Biochemist: The target is the bacterial ascorbate-specific phosphotransferase enzyme IIB component: MKIKAIAACGNGMGSSQMIKMKINKVFKRLGIDAEIGHMSVGEAKGVANNYDMIFVSETFTSQFRTGKDTKVIGLKNLLSEKEIEAKIREALDMPAE

The starting minibinder is: SPKSKFGLSEEEEREIKRLARMMVYDLKNGIMTEKELENFYAQFDPEEPLVRAFKFYFDKFLAEQ

Predicted complex (target, then binder):
């Protein structure tokens, strides 16, 4: 199973790439095969339903309207591996760490 | 595997250096404004290892001729 995800931020440029680096590190540590893209929140809203997961600041989660096959994951600390791992485990119905 | 003084893996350090160079280029060429750079930093805790490494390399590369 391969997870398709994006990291999105409101500021564009390099911010989403930095967040993507953290998400990718966590997926690798969990042993989950994932393909992580990055883009702005504005761009992500247009393509969100093509992905399994959207990682974004919790302040932007309400801007997404997604189908049942896409999970919008809001983060308080965009670079926190602990928070990212907890949210991935929750989204995949895995045991808590 | 050796880790950087920021505690990053070699791959992480290479990615951060690449991002820093790209953003220096964007700033010098007017693709990114100083306000946008301020907004970039404002999103993150400055003590995060990735952010510390980014700032170190960004400032270093910005100072190069």
């Amino acid at each position: 199973m391969k997870i398709k995800a994006i990291a999105a931020c409101g500021n564009g440029m390099g911010s989403s790439q930095m967040i993507k680096m953290k998400i990718n590190k966590v997926f690798k540590r969990l042993g989950i095969d994932a393909e992580i893209g990055h883009m702005s929140v504005g761009e992500a809203k247009g393509v969100a339903n093509n992905y399994d997961m959207i990682f974004v600041s919790e302040t932007f989660t309400s801007q997404f309207r997604t189908g049942k096959d896409t999970k919008v994951i809001g983060l308080k600390n965009l670079l926190s591996e602990k928070e990212i791992e907890a949210k991935i485990r929750e989204a995949l119905d895995m045991p808590a760490e | 595997s050796p880790k950087s003084k920021f505690g990053l893996s070699e791959e992480e350090e290479r990615e951060i250096k690449r991002l820093a160079r790209m953003m220096v280029y964007d700033l010098k060429n007017g693709i990114m404004t100083e306000k946008e750079l301020e907004n970039f930093y404002a999103q993150f805790d400055p003590e995060e290892p990735l952010v510390r490494a980014f700032k170190f390399y960004f400032d270093k590369f910005l100072a190069e001729q």

Every structure and outcome here is predicted, and none is measured.

Is the binder mutant E12→K/F40→L a downgrade from the starting design?

Structural biologist: Yes, a large predicted downgrade, with no reliable pose. Originally, E12 in binder helix 1 forms a salt bridge with target K25, and F40 in helix 2 rests against target G14, S15 and M18. Lysine probably repels K25 and leucine offers less surface, but the effects cannot be separated.

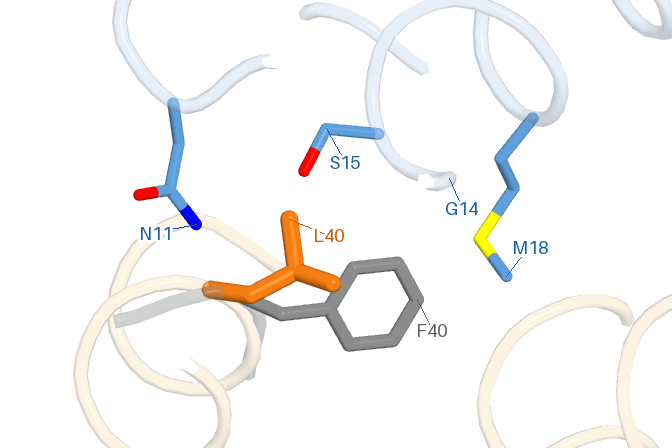
F40→L overlaid on the parent's pose near target N11, G14, S15 and M18, with the old side chain gray, the new orange and target residues blue. Throughout, dashed lines are the polar contacts of just the one model drawn; only those that persist from model to model count as bonds in the text.

Biochemist: What does E12→A/N39→S/V51→I do to the strength of the complex?

Structural biologist: It is predicted to weaken it, and the pose is uncertain. Binder N39 only grazes target N11, and binder V51 grazes target M18 and L79. Alanine cannot keep the salt bridge, making E12→A a plausible cause.

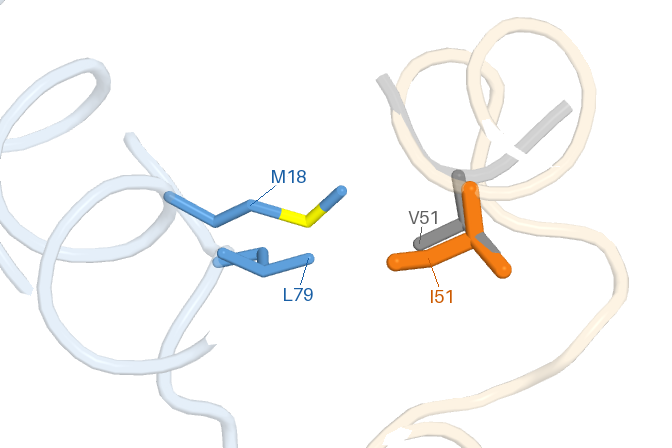
V51→I beside target M18 and L79.

Biochemist: Does the binder attach better after F44→S?

Structural biologist: No, far less well in the prediction, with no dependable placement. From a binder loop, F44 reaches target S15, M18, I19, L78 and L79. Small, polar serine presumably leaves that mostly hydrophobic patch unfilled.

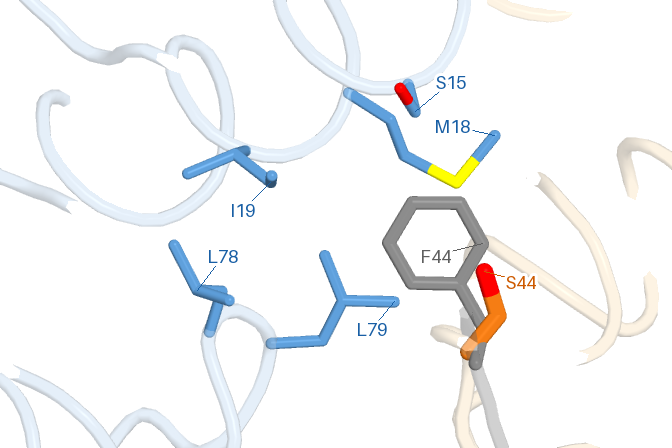
F44→S among target S15, M18, I19, L78 and L79.

Biochemist: Say what E12→W/M32→W does to the interaction.

Structural biologist: It loosens the modelled interaction and leaves the pose unresolved. Binder M32, in a loop, has no consistent target contact to lose, whereas tryptophan at 12 removes the charge pairing with target K25. That loss may matter, as may the added bulk.

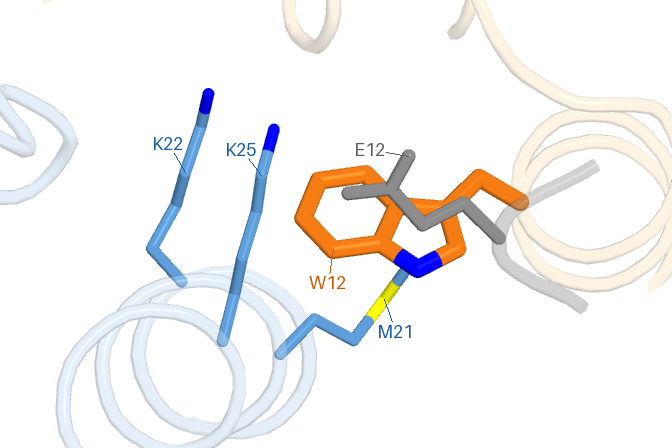
E12→W near target M21, K22 and K25.

Biochemist: How does E36→I change affinity?

Structural biologist: Predicted affinity is probably unchanged. Glutamate here in binder helix 2 skims target N11, and isoleucine skims N11 and M13, apparently too lightly to matter. The starting design remains the parent.

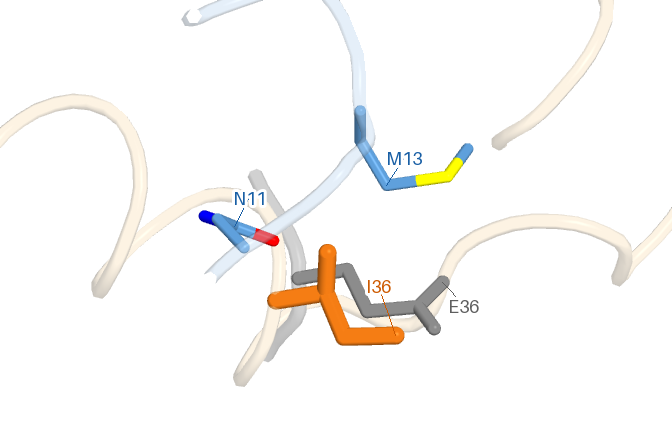
E36→I beside target N11 and M13.

Biochemist: Should M22→R/Q43→T count as a downgrade?

Structural biologist: No, a predicted upgrade, and it becomes the parent. In binder helix 2, Q43 lies against target N11 and hydrogen-bonds to target S15; the shorter threonine bonds to N11 instead. In helix 1, M22 brushes target Q17, while arginine finds no stable partner. Binder E11 also gains a salt bridge with target K28. The new polar contacts may help, though neither mutation is tested alone.

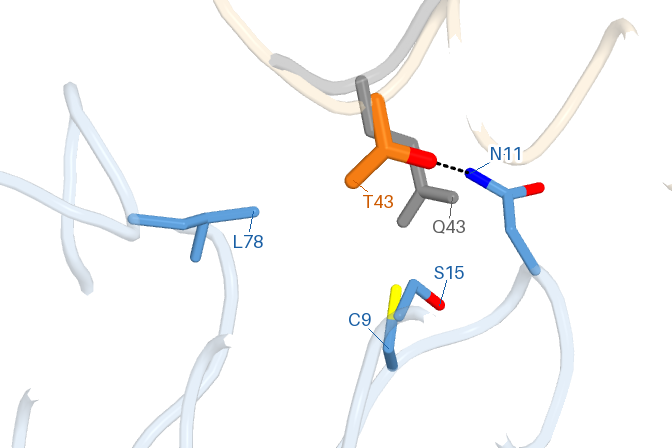
Q43→T with target C9, N11, S15 and L78.

Biochemist: What does F40→T/E48→Y/V51→I do to the complex's strength?

Structural biologist: It greatly weakens the predicted complex. Threonine at 40 keeps target M18 but loses G14 and S15. In the binder loop, tyrosine retains E48's contact with target L79 and hydrogen-bonds to target N77, while I51 in helix 3 settles against target M18 and L79. These and other gains seemingly cannot replace the ring at 40.

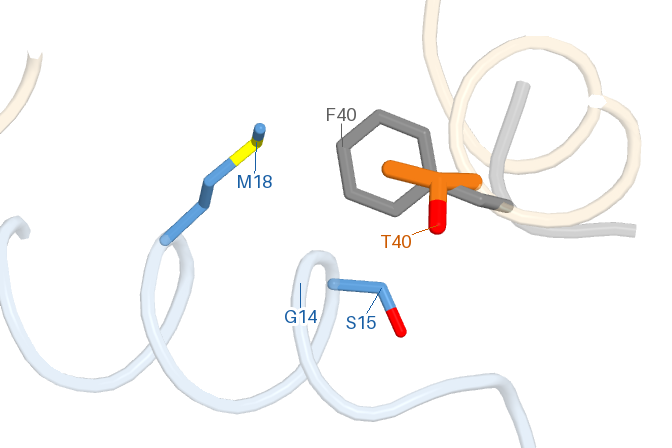
F40→T beside target G14, S15 and M18.

Biochemist: Does F44→L/L50→F attach better than the parent?

Structural biologist: No, it is expected to attach less well. Of F44's target partners, leucine keeps only L79. In binder helix 3, L50 touches target M18, M21 and K22, and phenylalanine here loses M18. Poorer hydrophobic coverage probably outweighs gains elsewhere, including a salt bridge from binder E48 to target K22.

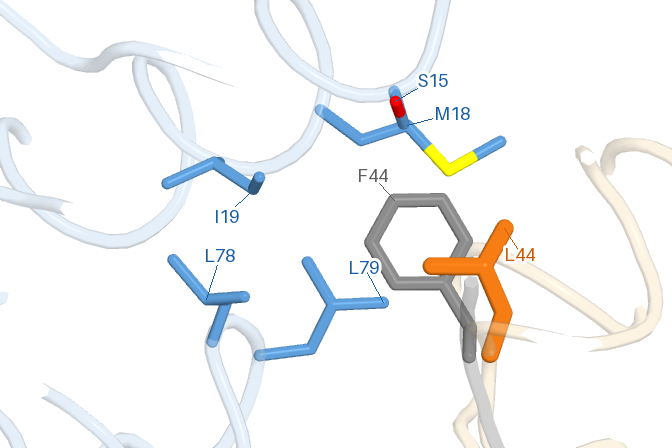
F44→L among target S15, M18, I19, L78 and L79.

Biochemist: Tell me what E12→R/E15→N/E48→D does to the interaction.

Structural biologist: It loosens the computed interaction sharply, leaving no trustworthy pose. Although binder E12 sits near the like-charged target E81, arginine would put a positive charge beside target K25. Shortening binder E15 and E48 could also cost their respective contacts with target M21 and L79.

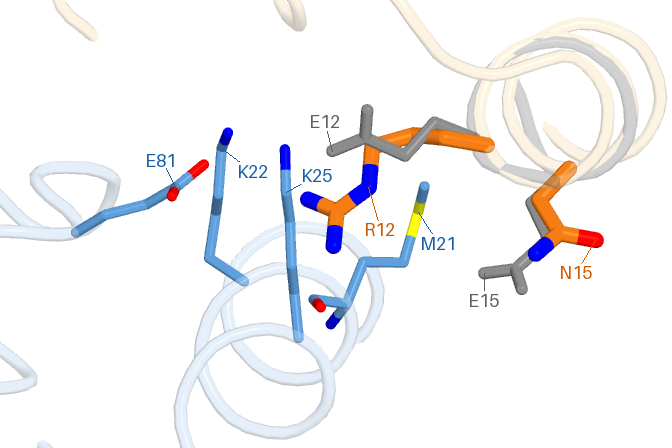
E12→R and E15→N overlaid on the parent's pose near target M21, K22, K25 and E81.

Biochemist: How does E15→D/F54→R affect affinity?

Structural biologist: It probably lowers it a great deal, by prediction. Aspartate at 15 still meets target M21, but arginine in binder helix 3 loses F54's contact with target M18. Giving up that aromatic packing against methionine is the likelier cause, and a new bridge from binder E48 to target K22 does not compensate.

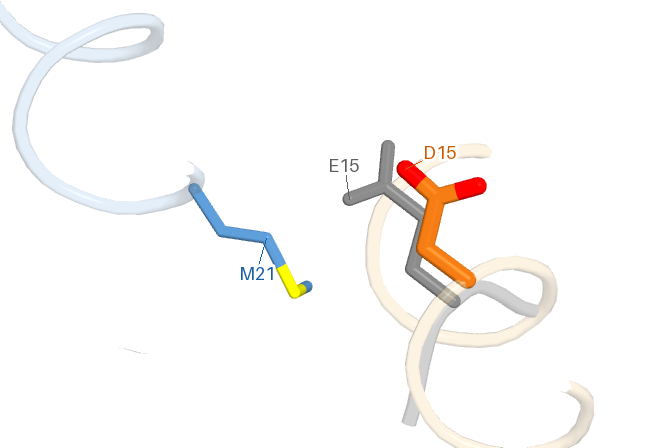
E15→D beside target M21.

Biochemist: Is N39→L/F44→Y a step down from the parent?

Structural biologist: Yes, a predicted downgrade. Position 39 trades a glancing contact with target N11 for one with M13. Tyrosine hydrogen-bonds to target S15, including its backbone, but loses M18 and L78. Binder F40 also loses target G14, while binder E48 gains the bridge to target K22. The hydroxyl may pull the ring away from its hydrophobic partners.

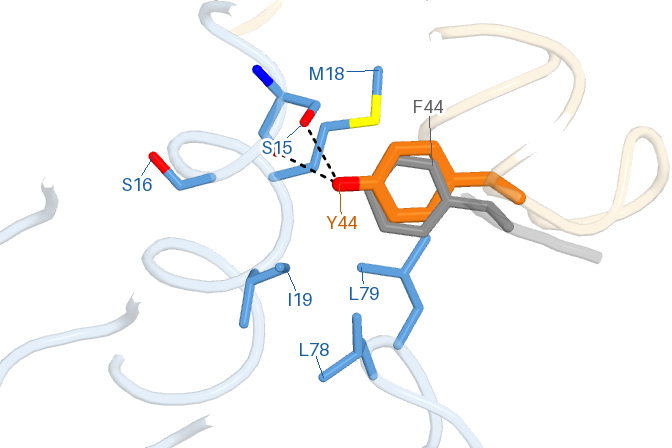
F44→Y with target S15, S16, M18, I19, L78 and L79.

Biochemist: And what does N39→T/F44→Y do to the strength of the complex?

Structural biologist: It weakens the modelled complex. Threonine, like asparagine, just grazes target N11. Tyrosine bonds to the backbone of target S15 and loses M18 and I19, and binder E48 again pairs with target K22. Both tyrosine mutants lose the ring's M18 contact, suggesting that a hydrogen bond is a poor exchange for this packing.

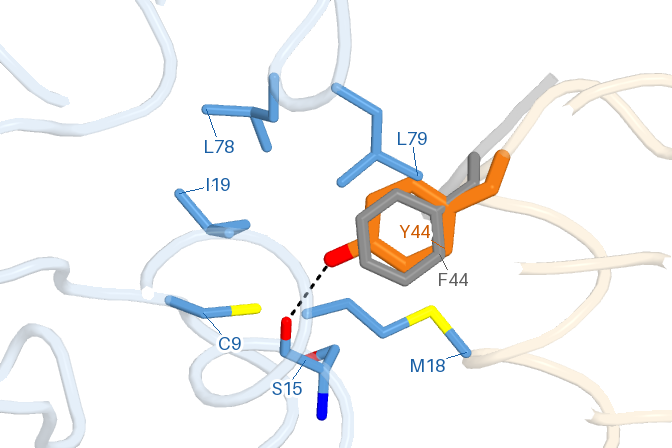
F44→Y with target C9, S15, M18, I19, L78 and L79.

Biochemist: After T43→H/F44→M/L50→D, does the binder hold on better?

Structural biologist: No, predicted attachment is far poorer, and no clear pose emerges. The mutant replaces both the threonine that bonds to target N11 and the ring at 44. It also puts a carboxylate where leucine meets target M18 and M21, which is probably costly despite nearby K22. Any of these could contribute.

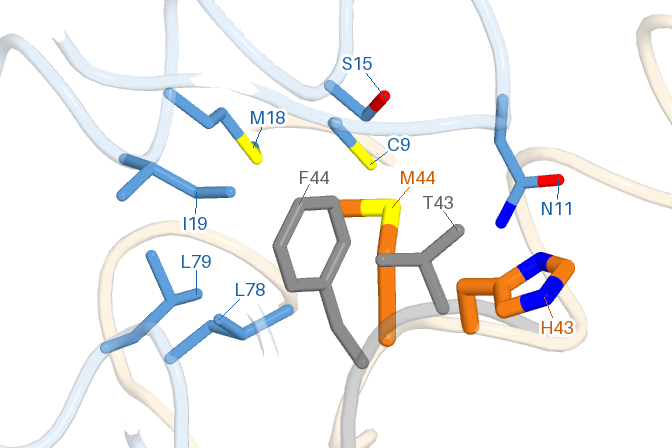
F44→M and T43→H overlaid on the parent's pose near target N11, S15, M18, I19, L78 and L79.

Biochemist: Say what L50→F alone does to the interaction.

Structural biologist: It tightens the predicted interaction and is carried into the parent. Phenylalanine keeps leucine's target partners, M18, M21 and K22, perhaps covering them more fully with its broad ring. This points to F44→L, or the combination, as the problem in the earlier double mutant.

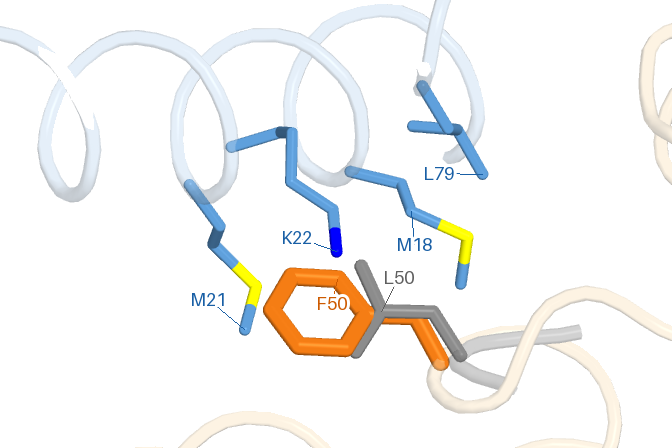
L50→F beside target M18, M21, K22 and L79.

Biochemist: How does F40→R/F50→Y change affinity?

Structural biologist: It probably lowers it, according to the prediction. Tyrosine keeps the same partners. Residue 40 makes backbone hydrogen bonds with target G14 and S15 but loses M18, which binder L19 now touches. Binder T43 loses its bond to target N11, and binder F44 loses target L78. Arginine may unsettle this region, though its effect is not isolated.

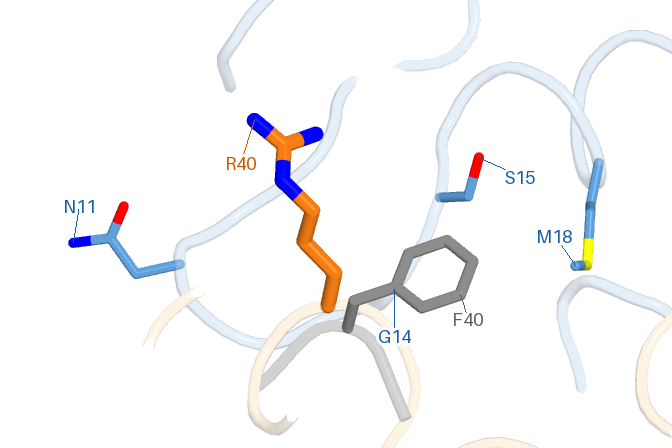
F40→R near target N11, G14, S15 and M18.

Biochemist: Would R18→Q/P49→G/A53→S be a downgrade?

Structural biologist: No, a computed upgrade, and all three mutations are kept. Binder position 18 lies in helix 1, and 49 and 53 in helix 3. None contacts the target consistently before or after, so the contacts do not explain the gain.

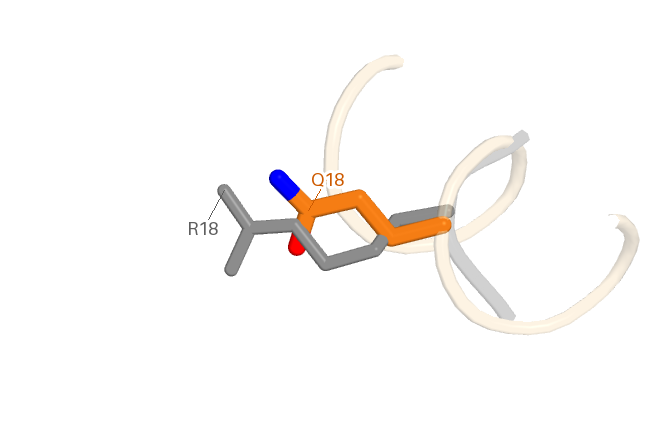
R18→Q, with no target residue close enough to be drawn.

Biochemist: Which design is best overall?

Structural biologist: The one carrying R18→Q/M22→R/Q43→T/P49→G/L50→F/A53→S, predicted to be far better than the start, with a confidently modelled interface: SPKSKFGLSEEEEREIKQLARRMVYDLKNGIMTEKELENFYATFDPEEGFVRSFKFYFDKFLAEQ

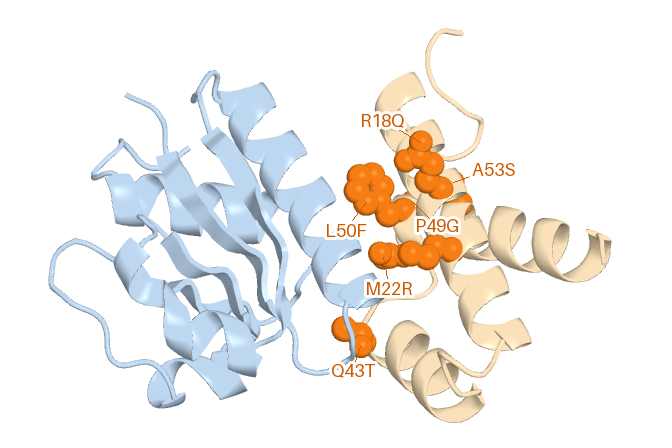
The final complex, with the target pale blue, the binder pale orange and side chains that differ from the start as orange spheres.

Biochemist: What does this target want from a binder?

Structural biologist: The predictions favor phenylalanines at binder positions 40, 44, 50 and 54, gathered around target M18, with F44 also reaching target I19, L78 and L79. Single mutations support 44 and 50; the case for 40 and 54 rests on combined ones. Binder E15 and I16 cover target M21.

Around that core, the favored design offers acids to the target's lysines: binder E12 to K25, E11 to K28 and E48 to K22. Binder T43 hydrogen-bonds to target N11 and, in the final model, binder R22 to target Q17. The predictions argue against removing the negative charge at 12, or putting smaller, polar or charged side chains in the aromatic core, even tyrosine at 44.